The target is a periplasmic heavy metal sensor from a Xanthomonadales bacterium, with this sequence: MKWLYLSMLLPVIAVAGPEQSPYSGQQSRPIKALSASQVKAYLEGQGMGYAKPAELNHYPGPRHVLELAGQLKLSASQLRQTRETERRMKESASALGAQLVELERSLDEAFASGQIDDDSLAGKIMQIAELDGQIRLAHLAAHLEMRRLLSSEQIVLYDQLRGYGSRHSREDHPSHEGAGHSH

The starting design is a 73-residue minibinder: SSDEERKRREELRIYLEILEELLPRVEEKMREVAAARAAGDNSEAIREARRHNQQSYDVWMREKRWTEAELAR

The binder lays two helices against the target. The first runs from a target loop, Ser28 to Lys32, along the helical stretch from Ala36 to Glu44. The second follows the target's helical surface from about Arg87 to Glu109. All structures and outcomes here come from computer prediction, and none has been confirmed by experiment. Each round mutates the incumbent, meaning the best design so far, and is compared with it.

Round 1. What happens with valine in place of Glu63? This glutamate, on the binder's second helix, forms a salt bridge with the target's Arg105 but also lies near its like-charged Glu102.

Result: Computed binding drops sharply, and no reliable pose emerges. Valine is short, uncharged and a poor helix former, so losing the salt bridge probably costs more than any relief from repulsion.

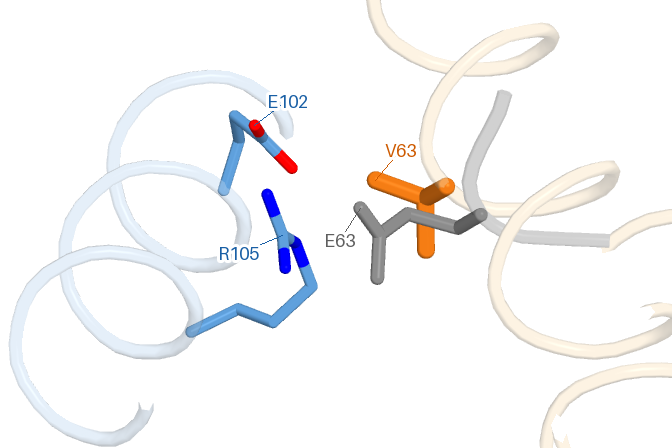
Valine in place of Glu63 beside Glu102 and Arg105, with the old side chain gray, the new one orange and target residues blue. Here and below, any dashes link polar atoms that lie close in one sampled model; the text goes by what most predictions agree on, which may be fewer bonds.

Round 2. How does the binder fare with glutamine in place of Lys7, a first-helix residue that only grazes the target's Ser28?

Result: The design scores level with the incumbent, which stays. Gln7 rests against Ser28 and hydrogen bonds to it, but a polar contact at this edge may be worth little more than contact with water.

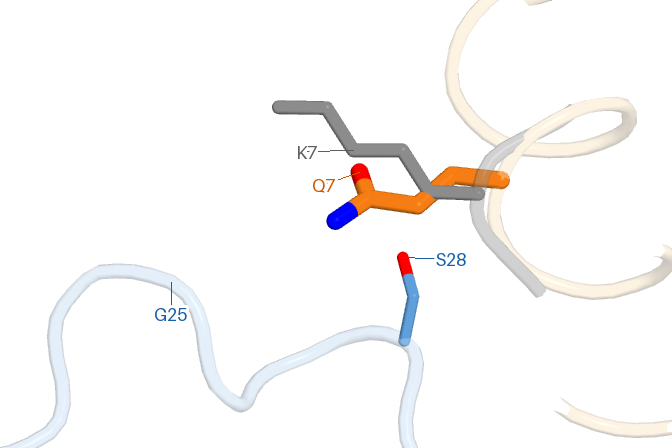
Glutamine in place of Lys7, near the target's Gly25 and Ser28.

Round 3. What comes of isoleucine in place of Gln55, which brushes the target's Ala95 and Gln99 from the second helix?

Result: The modelled interface deteriorates badly, leaving no trustworthy pose. The glutamine's faint contacts do not explain so large an effect.

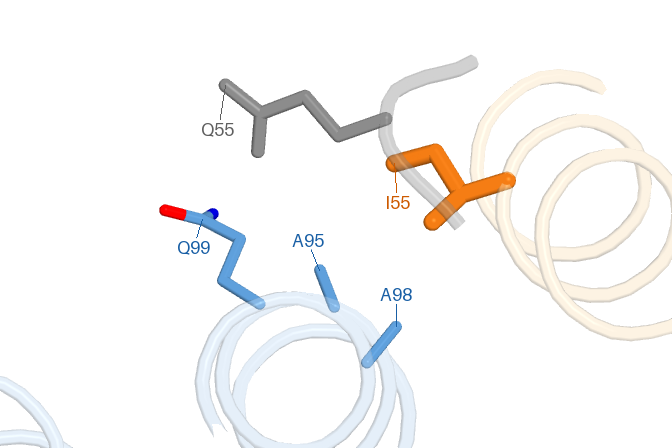
Isoleucine in place of Gln55, with the target's Ala95, Ala98 and Gln99.

Round 4. What about aspartate in place of Glu11? This first-helix residue lies along the target's Ser28, Arg29 and Pro30.

Result: The variant scores far below the incumbent. Asp11 touches and hydrogen bonds to Ser28 but no longer reaches Arg29 or Pro30. Elsewhere, the binder's Arg8 moves away from the target's Lys32, and its Ser56 loses a hydrogen bond to the target's Ala95 backbone. The charge is unchanged, so side-chain length seems to matter.

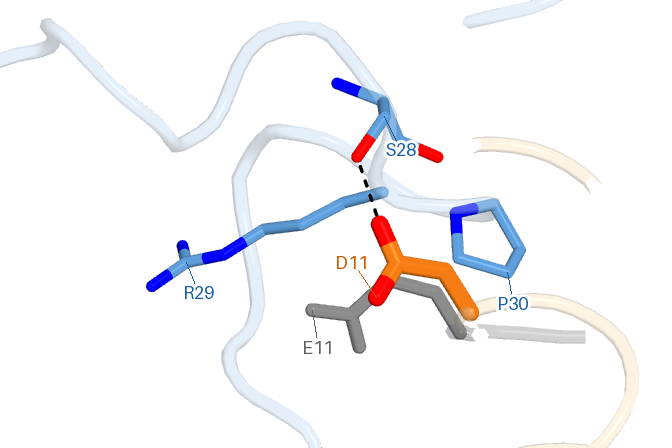
Aspartate in place of Glu11, alongside the target's Ser28, Arg29 and Pro30.

Round 5. What follows from tyrosine in place of Trp66? Late in the second helix, this tryptophan sits against the target's Pro30 and Arg105 and hydrogen bonds to its Glu109.

Result: Computed binding goes down steeply, and the binder cannot be placed with confidence. Tyrosine is also an aromatic hydrogen-bond donor, but its smaller ring may be unable to bridge the target's loop and helix.

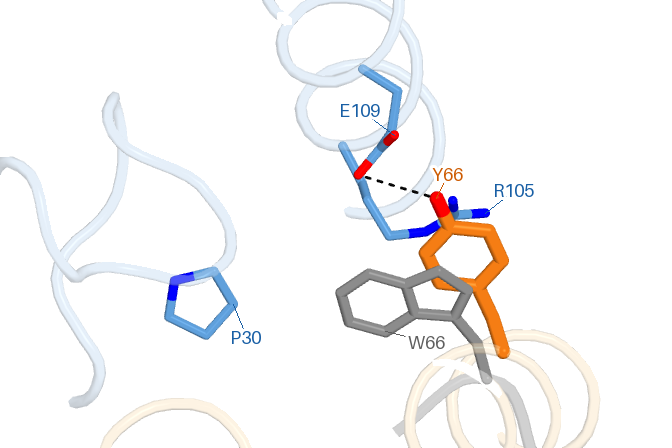
Tyrosine in place of Trp66, among the target's Pro30, Arg105 and Glu109.

Round 6. What is the effect of arginine in place of Ile18, which nestles against the target's Ala36 and Lys40 from the first helix?

Result: The design falls far below the incumbent, with no dependable pose. A likely cause is that arginine brings positive charge to a hydrophobic contact right beside a lysine.

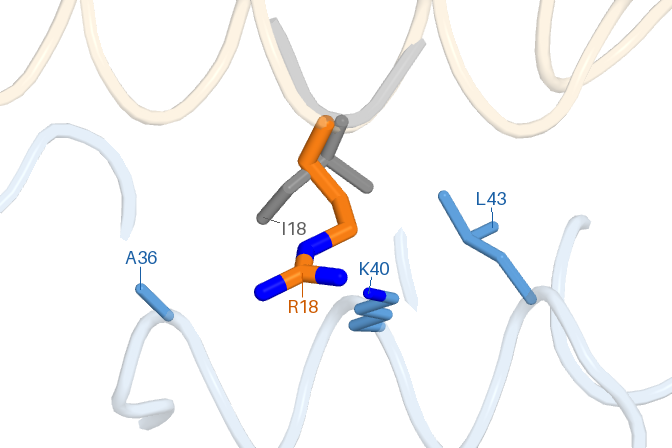
Arginine in place of Ile18, overlaid on the earlier pose, with the target's Ala36, Lys40 and Leu43.

Round 7. How does isoleucine in place of Asn53 turn out? This second-helix asparagine makes only glancing contact with the target's Glu91.

Result: The modelled interface deteriorates, although Ile53 presses more closely on Glu91. A hydrocarbon side chain may shield that carboxylate from water without offering it a polar partner.

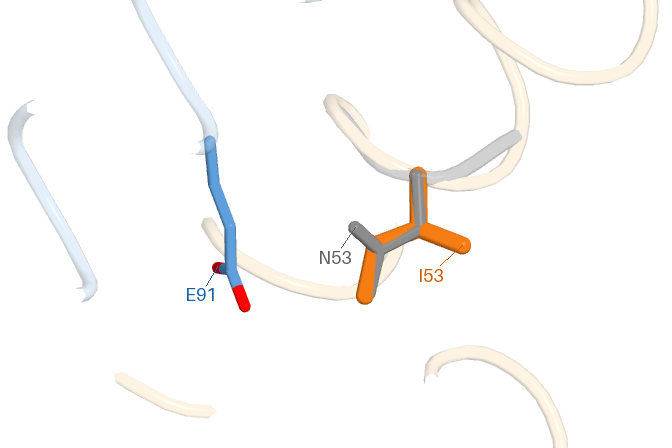
Isoleucine in place of Asn53, next to the target's Glu91.

Round 8. What happens with glutamine in place of Lys7, arginine in place of Ala49 and threonine in place of Ser56? Lys7 grazes the target's Ser28. On the second helix, Ala49 skims the target's Arg87 and Glu91, and Ser56 hydrogen bonds to its Ala95 backbone.

Result: Computed binding goes down. Gln7 rests on Ser28, and Arg49 lies against Arg87 while forming a salt bridge with Glu91. Thr56 loses the hydrogen bond and only brushes the target's Ser94 and Ala95, and the binder's His52 loses contact with Glu91. This round alone cannot assign the blame.

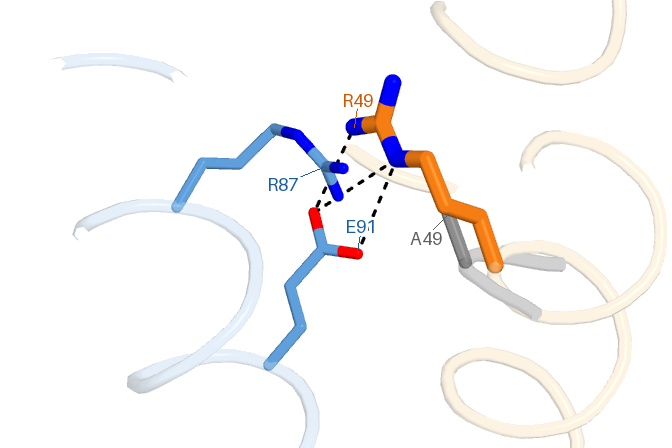
Arginine in place of Ala49, with the target's Arg87 and Glu91.

Round 9. What does alanine in place of Val59 do? Midway along the second helix, the valine fits against the target's Ala98 and Glu102.

Result: The variant scores far lower and has no credible pose. Trimming the side chain to a methyl group probably leaves a gap in the middle of the interface.

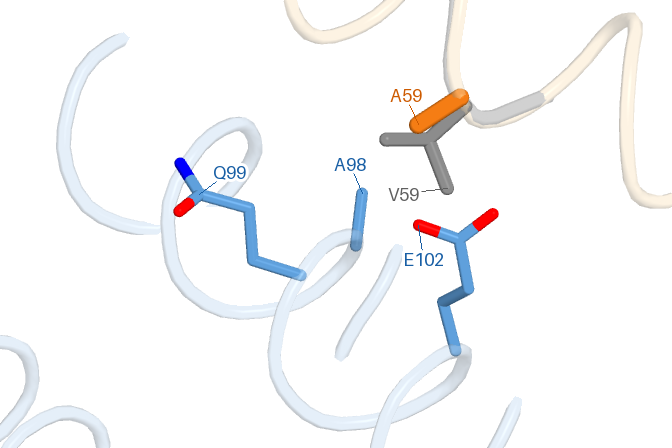
Alanine in place of Val59, overlaid on the earlier pose, with the target's Ala98, Gln99 and Glu102.

Round 10. What comes of arginine in place of Lys29, leucine in place of Trp60 and lysine in place of Trp66? The binder's Lys29, on the first helix, just reaches the target's Glu91. On the second helix, Trp60 leans on the target's Leu43, and Trp66 meets its Pro30, Arg105 and Glu109.

Result: The modelled interface deteriorates severely, and the pose is uncertain. The effects cannot be separated, but Lys66 is a suspect, since it removes the ring that tyrosine could not replace and puts a positive charge near Arg105.

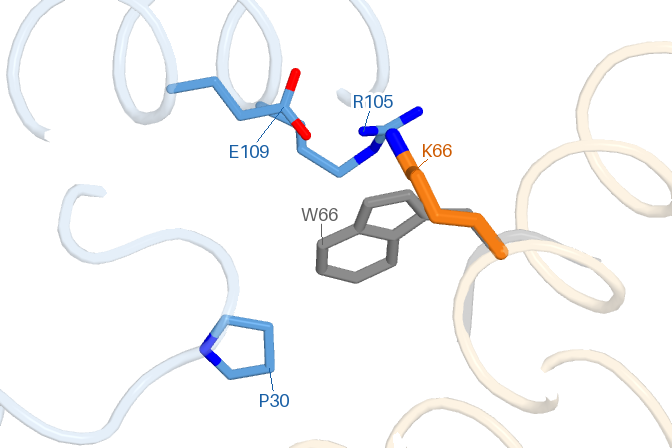
Lysine in place of Trp66, overlaid on the earlier pose, with the target's Pro30, Arg105 and Glu109.

Round 11. What about arginine in place of Ala49 by itself, where the alanine hardly reaches the target's Arg87 and Glu91?

Result: Computed binding goes up, and this design becomes the incumbent. Arg49 stretches along Arg87 and forms a salt bridge with Glu91, apparently outweighing the nearby like charge. Since Gln7 alone was neutral, Thr56 now looks the likeliest cause of the loss in round 8.

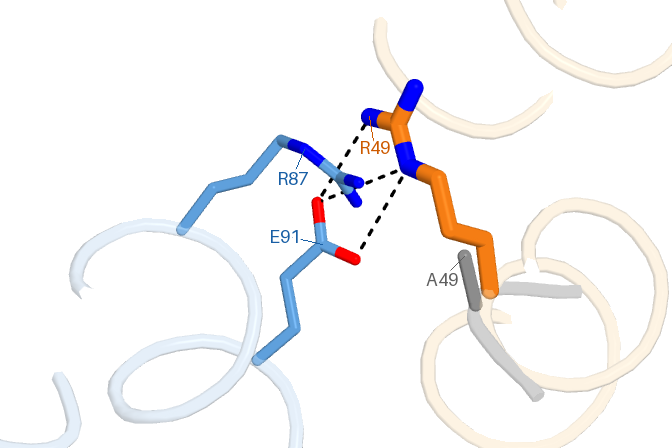
Arginine in place of Ala49, beside the target's Arg87 and Glu91.

Round 12. How does the binder fare with aspartate in place of Glu11, phenylalanine in place of Asn53 and isoleucine in place of Gln55? In the incumbent, Glu11 rests on the target's Pro30, Asn53 grazes its Glu91, and Gln55 hydrogen bonds to its Gln99.

Result: The design scores far below the incumbent and yields no reliable pose. Asp11 and Ile55 each did badly alone, so little can be concluded about Phe53.

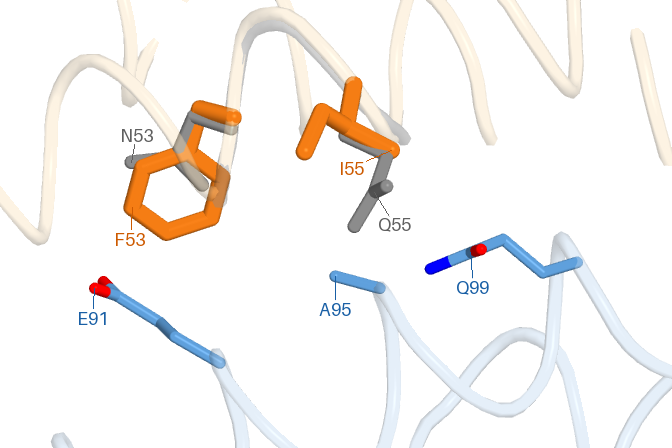
Isoleucine in place of Gln55 and phenylalanine in place of Asn53, overlaid on the earlier pose, with the target's Glu91, Ala95 and Gln99.

Round 13. What follows from asparagine in place of His52, whose ring lies on the target's Glu91, Ser92 and Ala95?

Result: The modelled interface improves, and Asn52 is carried forward. It keeps Glu91 and Ala95 but gives up Ser92. Far away, the binder's Lys7 now rests on the target's Ser28 and hydrogen bonds to its Gly25 backbone. The smaller side chain may let the whole binder settle more comfortably.

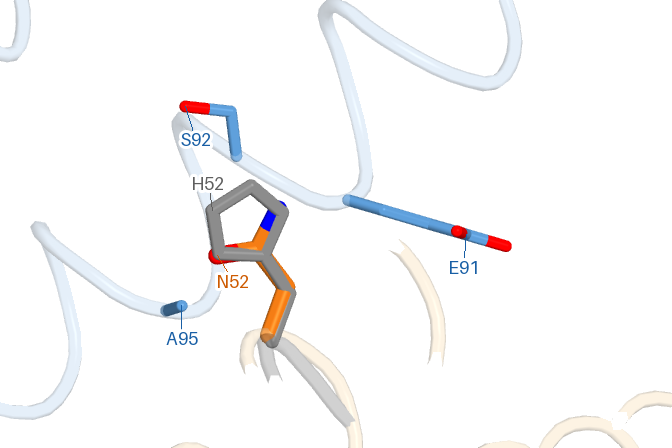
Asparagine in place of His52, with the target's Glu91, Ser92 and Ala95.

Round 14. What happens with glutamine in place of Lys7, isoleucine in place of Gln55 and phenylalanine in place of Trp60? Lys7 contacts the target's Gly25 and Ser28, Gln55 now sits against its Ala95 and Gln99, and Trp60 leans on its Leu43.

Result: The variant scores above the incumbent and replaces it, bringing all three mutations along. Gln7 keeps only Ser28, Ile55 retains the glutamine's partners, and Phe60 touches the target's Ala98 as well as Leu43. The binder's Glu11 regains Ser28, and its Tyr15 shifts from the target's Ile31 to Pro30. No single mutation can be credited from this round. Given round 3, the effect of Ile55 seems to depend on its surroundings.

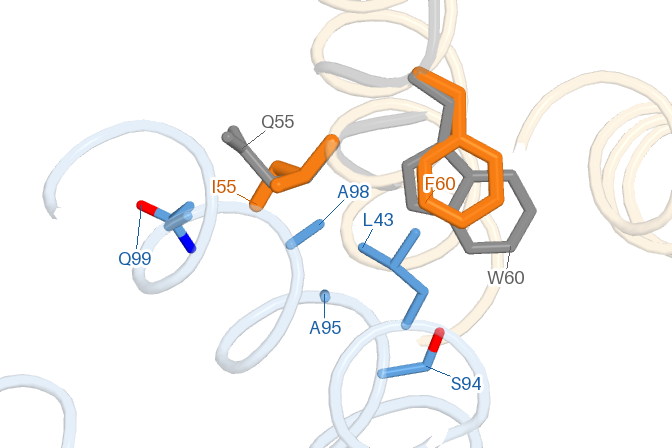
Phenylalanine in place of Trp60 and isoleucine in place of Gln55, with the target's Leu43, Ser94, Ala95, Ala98 and Gln99.

Round 15. What is the effect of tryptophan in place of Phe60, the ring that touches the target's Leu43 and Ala98?

Result: Computed binding goes down, so Phe60 stays. Trp60 keeps Leu43 but loses Ala98. This reversal isolates position 60 and suggests that the smaller ring fits better between the two target helices.

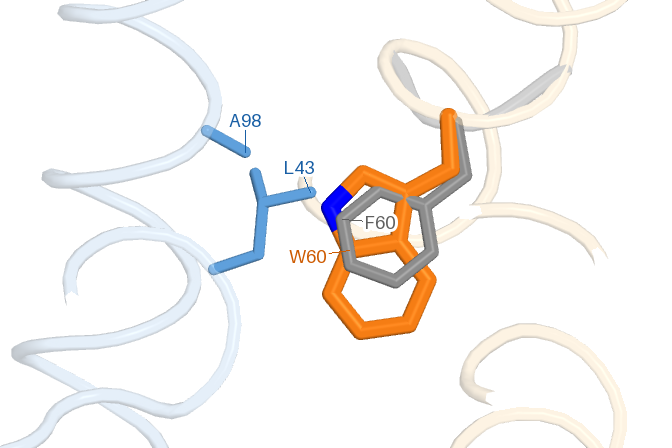
Tryptophan in place of Phe60, beside the target's Leu43 and Ala98.

Round 16. What comes of aspartate in place of Glu11, methionine in place of Glu48 and histidine in place of Tyr57? Glu11 lines the target's Ser28, Arg29 and Pro30. On the second helix, Glu48 rests on the target's Arg88, while Tyr57 has no lasting target contact.

Result: The design lands far below the incumbent, without a convincing pose. Asp11 could account for this, as in round 4, leaving the other two mutations unjudged.

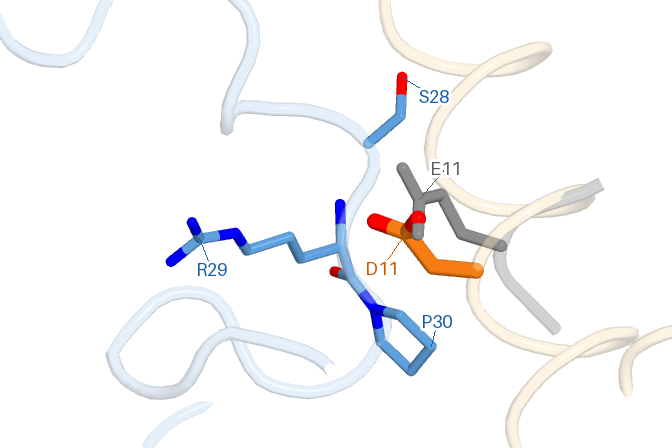
Aspartate in place of Glu11, overlaid on the earlier pose, with the target's Ser28, Arg29 and Pro30.

Round 17. What about proline in place of Arg49, histidine in place of Asn52 and phenylalanine in place of Glu63? Arg49 lies along the target's Arg87 and pairs with its Glu91, Asn52 touches its Glu91 and Ala95, and Glu63 sits against its Glu102 and pairs with its Arg105.

Result: The modelled interface deteriorates greatly. Pro49 only grazes Glu91, His52 regains Ser92, and Phe63 reaches the target's Ile31, Val39, Leu43, Val101 and Arg105. On the first helix, Glu4 hydrogen bonds to the target's Gln27 and Tyr15 meets its Ala36, while Arg8 leaves its Lys32 and Glu11 slips off its Ser28 and Arg29. The new hydrophobic contacts probably cannot offset the lost salt bridges, a proline within a helix and the return of histidine, though the shares are unknown.

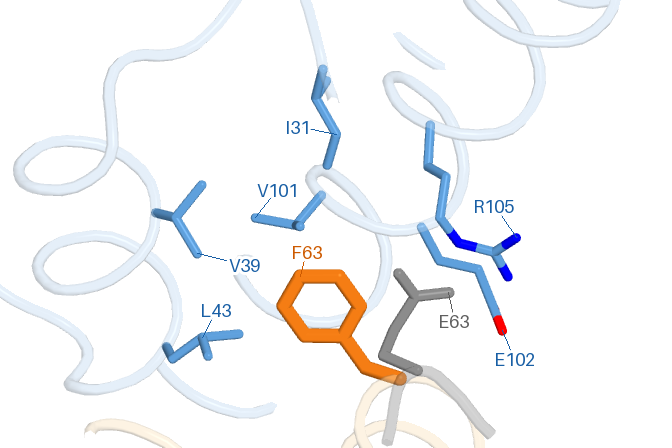
Phenylalanine in place of Glu63, among the target's Ile31, Val39, Leu43, Val101, Glu102 and Arg105.

The best design overall comes from round 14 and carries Gln7, Arg49, Asn52, Ile55 and Phe60. It scores far above the start, with a confidently predicted interface, and has this sequence: SSDEERQRREELRIYLEILEELLPRVEEKMREVAAARAAGDNSEAIRERRRNNQISYDVFMREKRWTEAELAR

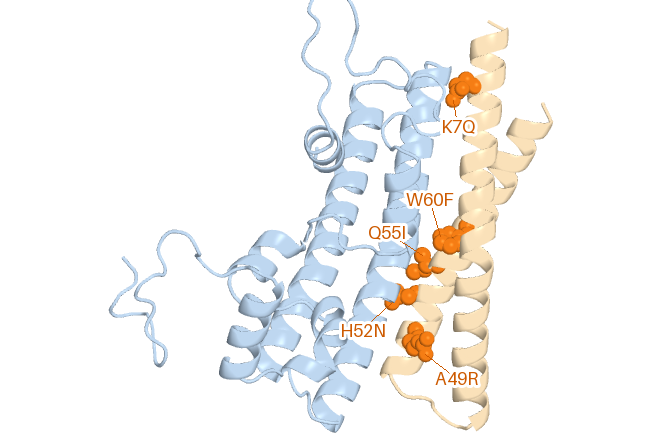
The final complex, with the target pale blue, the binder pale orange and the side chains that differ from the start as orange spheres.

For this target, the predictions favor a closely fitted hydrophobic middle. The binder's Ile18 lies against the target's Ala36 and Lys40, Val59 against its Ala98 and Glu102, and Phe60 between its Leu43 and Ala98. The target's Pro30 loop is best served by a full-length glutamate at binder position 11 and a tryptophan at 66, which also reaches the target's Arg105 and Glu109.

Around that middle, the predictions favor complementary charges and compact polar residues. The binder's Arg49 pairs with the target's Glu91, and Glu63 with its Arg105. Asparagine suits position 52, and serine at 56 appears useful for its hydrogen bond to the target's Ala95 backbone. Salt bridges from the binder's Glu21, Arg25 and Arg62 to the target's Lys40, Glu44 and Glu102 are also present, though untested. Position 7 accepts lysine or glutamine, and isoleucine at 55 is tolerated only in some settings.

The predictions argue against shrinking binder positions 11, 59 or 66, placing a positive charge at 18, restoring the larger side chains at 52 and 60, or trading the polar residues at 53 and 63 for hydrophobic ones.